The binder covers a helical face of FliT, the flagellar chaperone for FliD, from an unclassified Shewanella. This surface mixes hydrophobic side chains with polar and charged ones, and the binder is a nanobody of 113 residues.

Target sequence: MQNIIEQLADVNNNILLVLEKIDKLIPDDEESALLVSELQTFIDQRETCLQALVIDDEFTDADFLLKQQHLTQQIMTQASKVMAECQTRIQGNKNTNRQISAYKAIESNR

Starting nanobody: QVQLVESGGGLVQPGRSLRLSCAASGYTIKYNTIAWYRQAPGKQRELVASINSFGDTNYADSVKGRFTISRDNGKNTVYLQMNSLKPEDTAVYYCNVLAADYWGQGTQVTVSS

Folding the sequences together gives this model.
Amino acid sequence: MQNIIEQLADVNNNILLVLEKIDKLIPDDEESALLVSELQTFIDQRETCLQALVIDDEFTDADFLLKQQHLTQQIMTQASKVMAECQTRIQGNKNTNRQISAYKAIESNR
Amino acid sequence: QVQLVESGGGLVQPGRSLRLSCAASGYTIKYNTIAWYRQAPGKQRELVASINSFGDTNYADSVKGRFTISRDNGKNTVYLQMNSLKPEDTAVYYCNVLAADYWGQGTQVTVSS
């Protein structure tokens, strides 16, 4: 439980840092595809941590979960904004359906 | 305190190999993409190779087939195996945690006759 809370804090910080970095990219930067993939990986890690807390009968901190729900909304809003700005920079040849699907999933999720 | 320490650089003749290491402390890197960059004097820093948390790799065209990036999450360390070194590979090599923008101090690689 405490390890999951620490992991969640780390991944939340990584998501905010990567969103800030994507937002500052120059068009056609080869790093943008790597950063978009990295963002999806962090979102998946965050969802795993949150699910583990939700099903834990010993975890009762409703205010913490409400804070995470608000942060989820912030993440989804900012991710949609930066993904829309980055979509034309994704290299078609090297970008797999996984990267494109992650981008579309972020826009459609929640 | 997060610290990334590169090692394994040196002076070598063309055609030889070097293995660079990037050891992290204060931060668990297994969930992150780690990248190697290099910067030669008077040039802009360039991406050389990256490895994500799943083990997927990418390489700059100039090093494909010669360099191999790998990771050992148990040692919190990333490696760059550099084979068939050329004088144009001469640079300071840096490792970087892509999302968090943590950087090492770099290790010098010099390829010269």

All structures and binding outcomes here are predictions, with no affinity measurements behind them. Residues are numbered sequentially along each chain, not by an antibody scheme. Each variant carries one mutation in the nanobody and is compared with the reference, the best design so far.

Problem: What does Y31L, in CDR1, do to the starting design?

Solution: It is expected to help. Tyr31 packs on target Gln7 and makes a backbone hydrogen bond to target Gln45. Leucine keeps that bond and packs on Gln45 instead, which suggests a better fit for the smaller side chain. Y31L joins the reference.

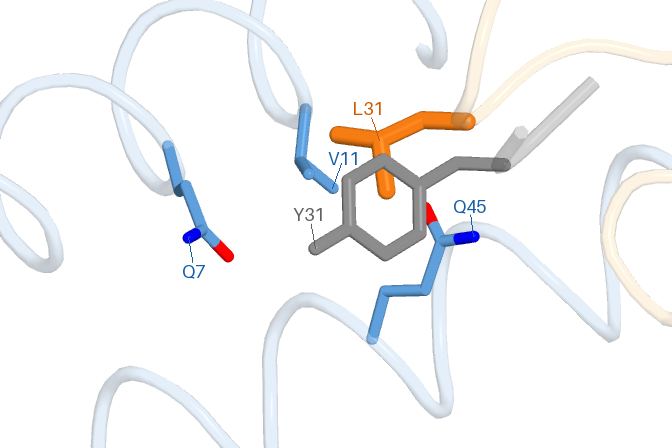
Y31L beside target Gln7, Val11 and Gln45, with the old side chain gray, the new one orange and target residues blue. These views use one predicted model apiece and draw its polar contacts as dashes; the text counts only contacts that most of the models share.

Problem: How does T33K fare in CDR1?

Solution: It scores far below the reference. Thr33 hydrogen-bonds to target Glu38 through both backbone and side chain, whereas the variant has no reliable pose. Lysine complements glutamate in charge, but probably cannot reproduce the short reach of the hydroxyl.

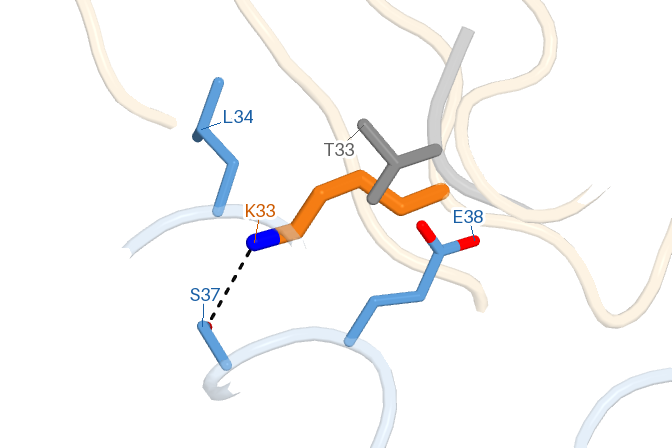
T33K with target Leu34, Ser37 and Glu38.

Problem: What follows from Y102R in CDR3?

Solution: This mutation is expected to hurt. Tyr102 only grazes target Leu17, and arginine makes no lasting contact. A ring may suit that hydrophobic neighbor better than a charge does.

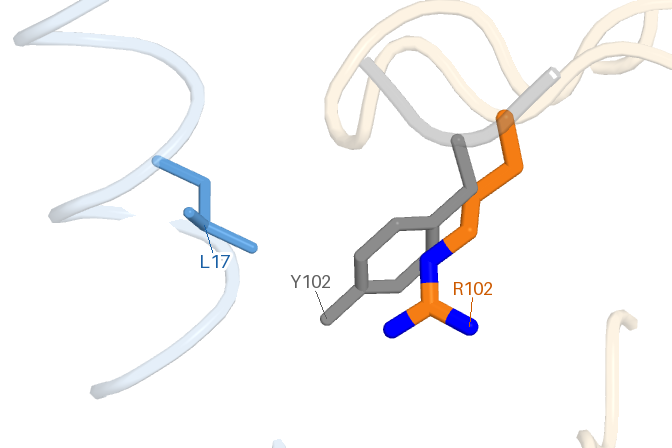
Y102R near target Leu17.

Problem: What happens with T33E?

Solution: The variant falls far below the reference and cannot be placed with confidence. Glutamate would put a like charge beside target Glu38, but since lysine also fails, losing threonine's compact hydrogen-bonding group is the likelier shared cause.

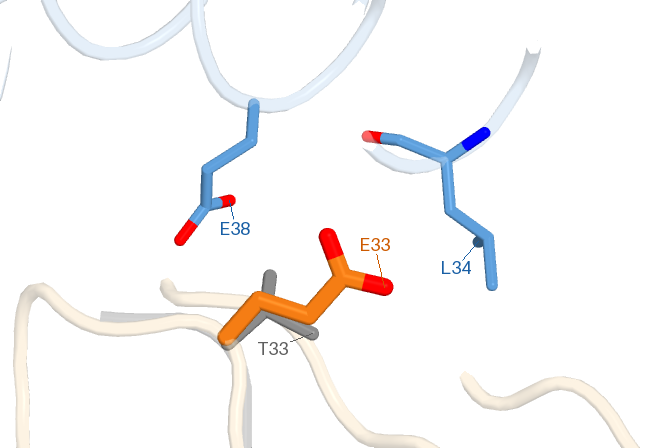
T33E, laid onto the earlier pose, with target Leu34 and Glu38.

Problem: How does N32Y affect CDR1?

Solution: It is expected to hurt badly. Asn32 lightly touches target Asn14, Glu38 and Phe42, and with tyrosine the pose becomes uncertain. The ring may be too large for the space among them.

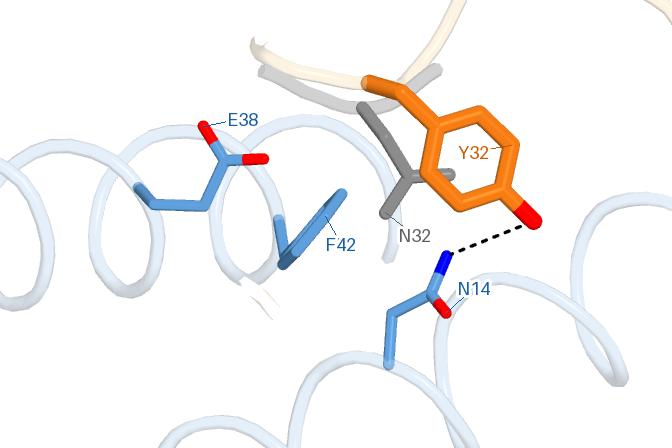
N32Y among target Asn14, Glu38 and Phe42.

Problem: What does S50F do in CDR2?

Solution: It scores above the reference. Ser50 hardly reaches target Leu34, while phenylalanine packs against it, plausibly covering exposed hydrophobic surface. S50F is carried forward with Y31L.

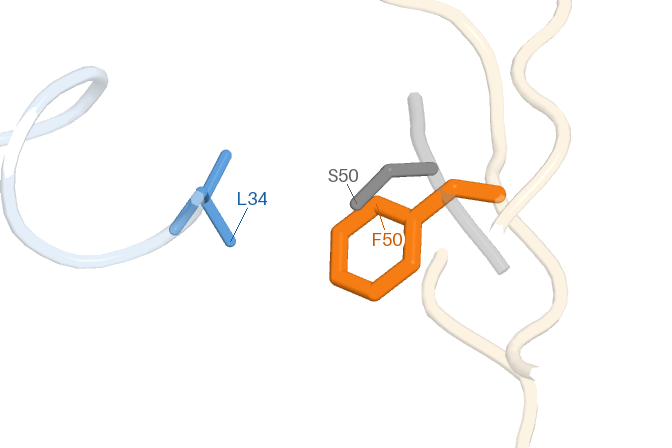
S50F next to target Leu34.

Problem: Where does F54I, also in CDR2, leave the design?

Solution: It scores about level, so the reference stands. Phe54 packs on target Thr41 and isoleucine holds no steady contact, suggesting that this packing adds little.

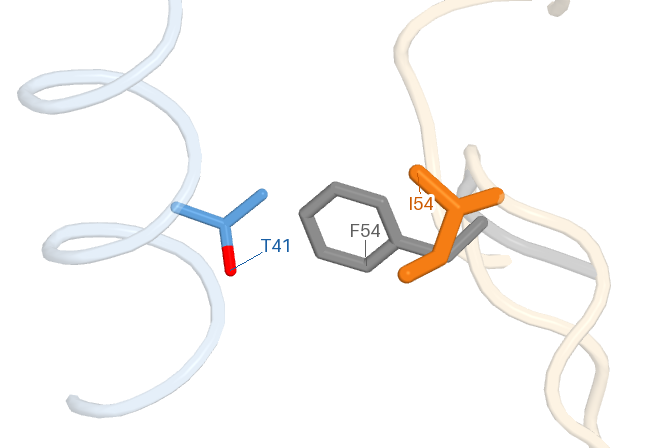
F54I near target Thr41.

Problem: What is the effect of A99G in CDR3?

Solution: The variant scores far below the reference. Ala99 packs on target Val18 and Phe42, and glycine yields no dependable pose. Removing the methyl group probably leaves a hydrophobic gap and may loosen the loop.

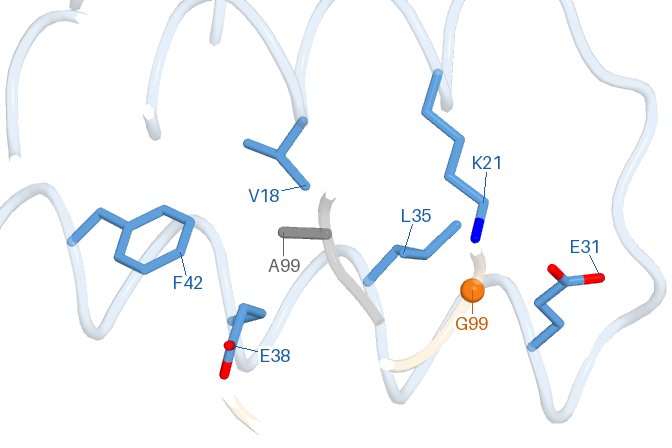
A99G, laid onto the earlier pose, with target residues including Val18, Leu35 and Phe42.

Problem: How does Y27L fare in CDR1?

Solution: It is expected to hurt greatly. Tyr27 hydrogen-bonds to target Asn14, which a leucine side chain cannot do, and the pose is no longer trustworthy. Loss of the hydroxyl, the ring or both could be responsible.

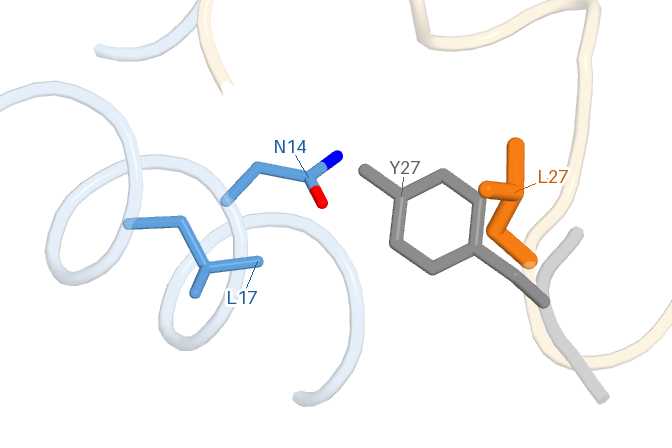
Y27L, laid onto the earlier pose, with target Asn14 and Leu17.

Problem: What comes of L98Y in CDR3?

Solution: It scores below the reference. Leu98 packs on target Leu34 and Leu35, with a backbone hydrogen bond to target Lys21. Tyrosine retains these, adds packing on target Lys21, Glu31 and Glu38, and hydrogen-bonds to Glu31.

However, the pose shifts. Binder Thr33 and Leu47 gain packing on target Leu34, and Leu47 also on target Glu30, but binder Tyr27 loses its bond to target Asn14 and binder Ala99 leaves target Val18. The new contacts apparently do not repay those losses.

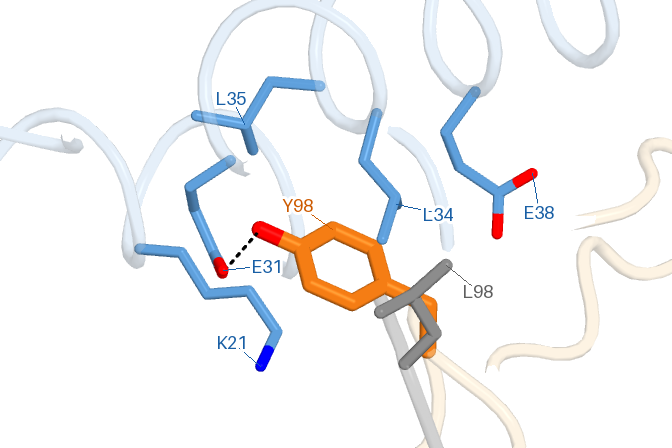
L98Y with target Lys21, Glu31, Leu34, Leu35 and Glu38.

Problem: What does N32K do?

Solution: It scores far below the reference. Asn32 now packs on target Phe42, while the lysine variant has no convincing pose. A long, charged side chain seems a poor match there, despite acidic neighbors on the target.

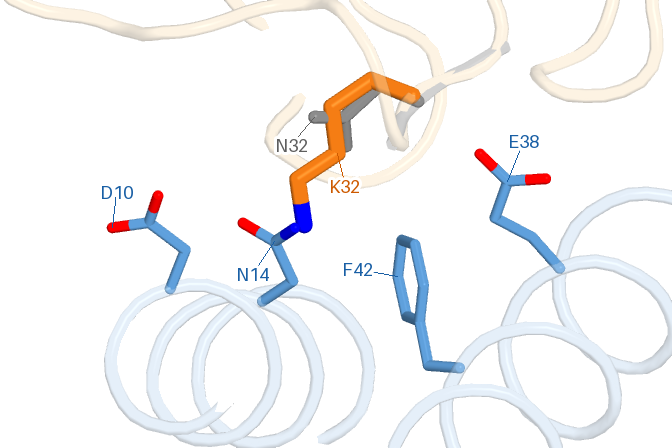
N32K, laid onto the earlier pose, with target Asp10, Asn14, Glu38 and Phe42.

Problem: How does L31R compare with the reference?

Solution: It is expected to hurt severely. Leu31 packs on target Gln45 and bonds to it through the backbone, but arginine leaves the pose in doubt. Its length and charge may both be hard to accommodate.

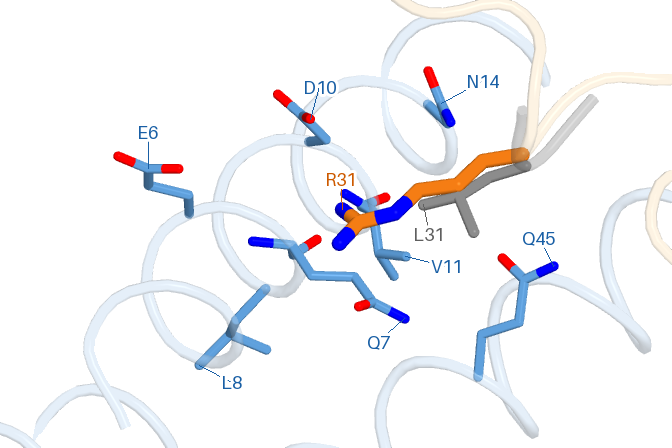
L31R, laid onto the earlier pose, with target residues including Gln7, Asp10, Val11 and Gln45.

Problem: And L31V?

Solution: Valine scores far below leucine. It merely brushes target Asn14, Phe42 and Gln45, without leucine's packing or backbone bond. Hydrophobicity alone seems insufficient when the side chain is shorter and branches next to the backbone.

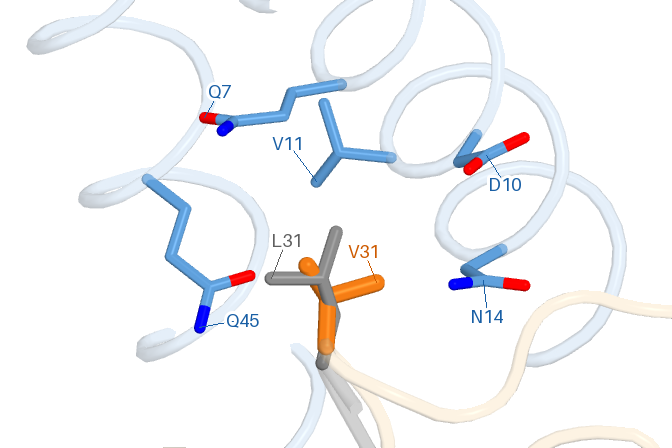
L31V with target Gln7, Asp10, Val11, Asn14 and Gln45.

Problem: What happens when L31Y restores the original residue?

Solution: The reversal is expected to hurt. Tyrosine packs on target Gln7 and Gln45, but the backbone bond to Gln45 is missing. Leucine's advantage holds with binder Phe50 present.

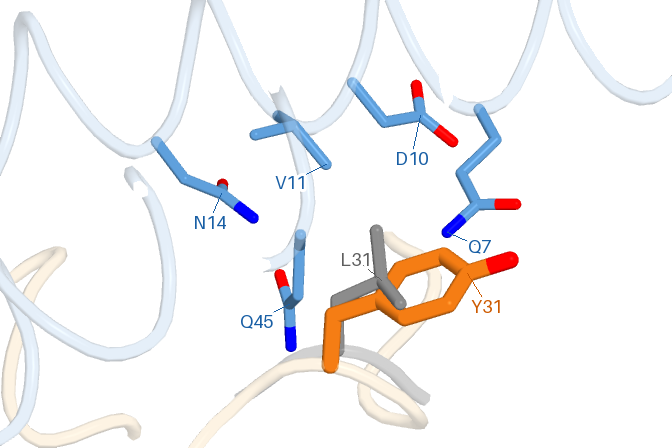
L31Y with target Gln7, Asp10, Val11, Asn14 and Gln45.

Problem: What is the effect of N32Q?

Solution: It scores far below the reference. Asparagine's packing on target Phe42 gives way to an unreliable pose. Glutamine offers the same amide one carbon farther out, so reach appears to matter.

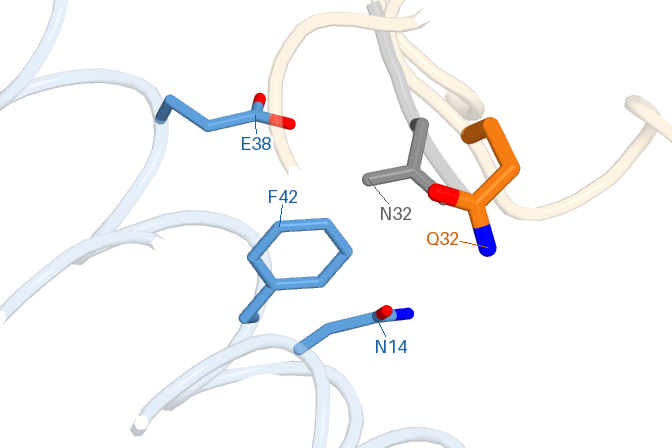
N32Q among target Asn14, Glu38 and Phe42.

Problem: How does F54N fare?

Solution: It is expected to help. Asparagine gives up the packing on target Thr41 and makes no stable contact, while binder Ala100 gains a backbone hydrogen bond to target Lys21. Isoleucine loses the same packing without benefit, so a polar residue may suit this position better, though the local contacts do not explain the gain. F54N joins the reference.

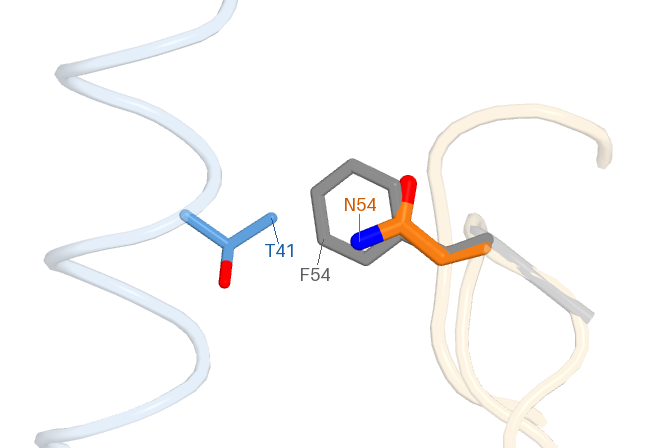
F54N near target Thr41.

Problem: What does A100L do in CDR3?

Solution: The variant scores far below the reference. Leucine packs on target Leu17 as alanine does, but loses the backbone bond to target Lys21. Binder Leu98 also leaves target Leu34, binder Ala99 loses a backbone-to-backbone bond with target Val18, and binder Tyr102 stops packing on Leu17. The extra bulk probably unseats the loop.

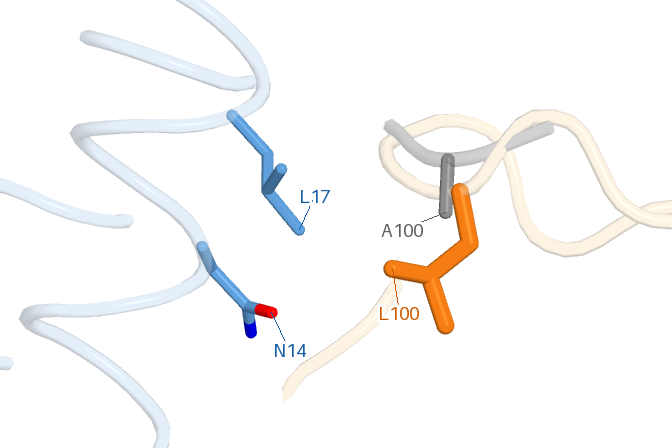
A100L with target Asn14 and Leu17, the old binder laid onto the new pose.

Problem: What follows from L31F?

Solution: It is expected to hurt. Phenylalanine keeps both of leucine's contacts with target Gln45 and adds packing on target Gln7. Binder Asn32 gains a hydrogen bond to target Asn14, and binder Asp101 a salt bridge with target Lys21. Yet binder Ala99 loses its backbone bond with target Val18, and binder Tyr102 its packing on target Leu17. The ring may disturb how the binder sits.

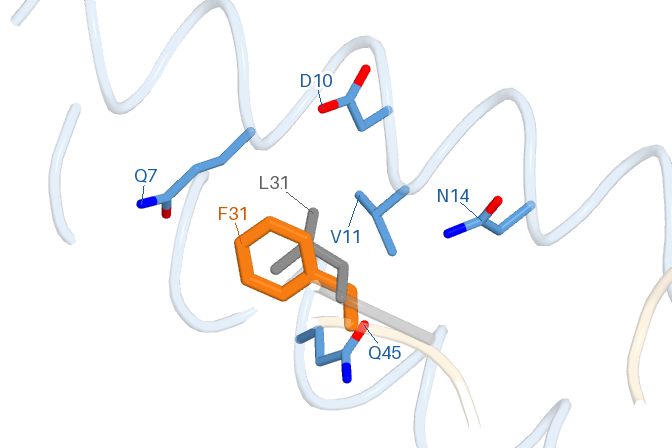
L31F with target Gln7, Asp10, Val11, Asn14 and Gln45.

Problem: How does N32D fare?

Solution: It scores far below the reference. Where asparagine packs on target Phe42, aspartate gives no credible pose. The two are similar in size, so the likely trouble is losing the amide donor or placing negative charge near target Glu38.

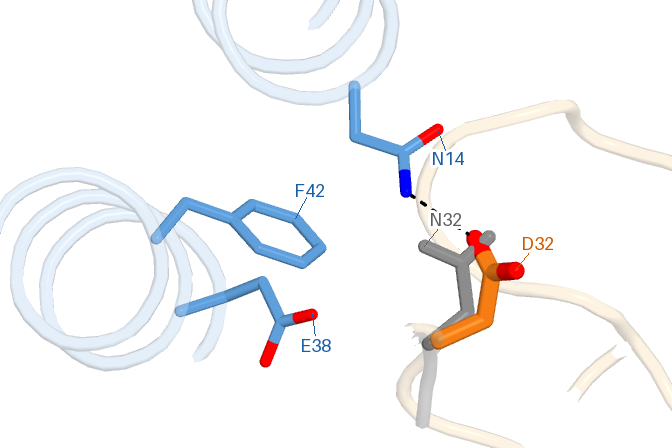
N32D among target Asn14, Glu38 and Phe42.

The best design combines Y31L, S50F and F54N. It scores far above the start, and its interface is predicted with confidence.

Final nanobody: QVQLVESGGGLVQPGRSLRLSCAASGYTIKLNTIAWYRQAPGKQRELVAFINSNGDTNYADSVKGRFTISRDNGKNTVYLQMNSLKPEDTAVYYCNVLAADYWGQGTQVTVSS

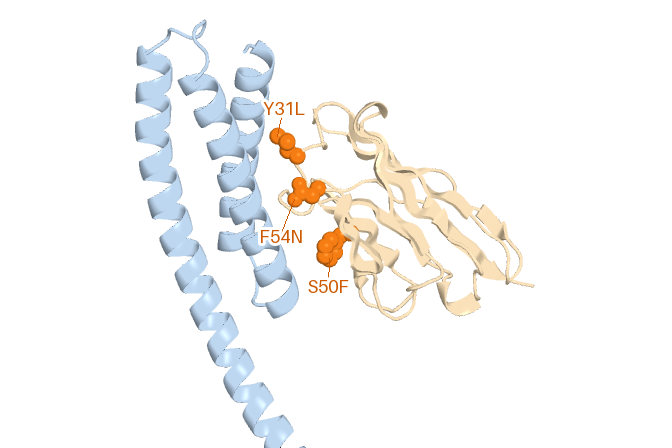
The final complex, with the target pale blue, the binder pale orange and side chains that differ from the start as orange spheres.

Against this target, the predictions favor a closely fitted CDR1. Binder Tyr27 and Thr33 hydrogen-bond to target Asn14 and Glu38, Leu31 supplies a medium-sized aliphatic side chain at target Gln45, and Asn32 a short, neutral amide at target Phe42. In CDR2, they favor binder Phe50 on target Leu34 and polar asparagine at position 54, with neighboring Ser53 hydrogen-bonding to target Gln45.

In CDR3, the predictions favor binder Leu98 on target Leu34 and Leu35, Ala99 against target Val18 and Phe42, and Ala100 and Tyr102 on target Leu17, with the loop's backbone bonding to target Val18 and Lys21. They argue against charge at binder positions 31 to 33 and 102, rings at 31, 32 and 98, extra length at 32 and 100, and trimming 27, 31 or 99. Added contacts tend not to pay when they displace this arrangement.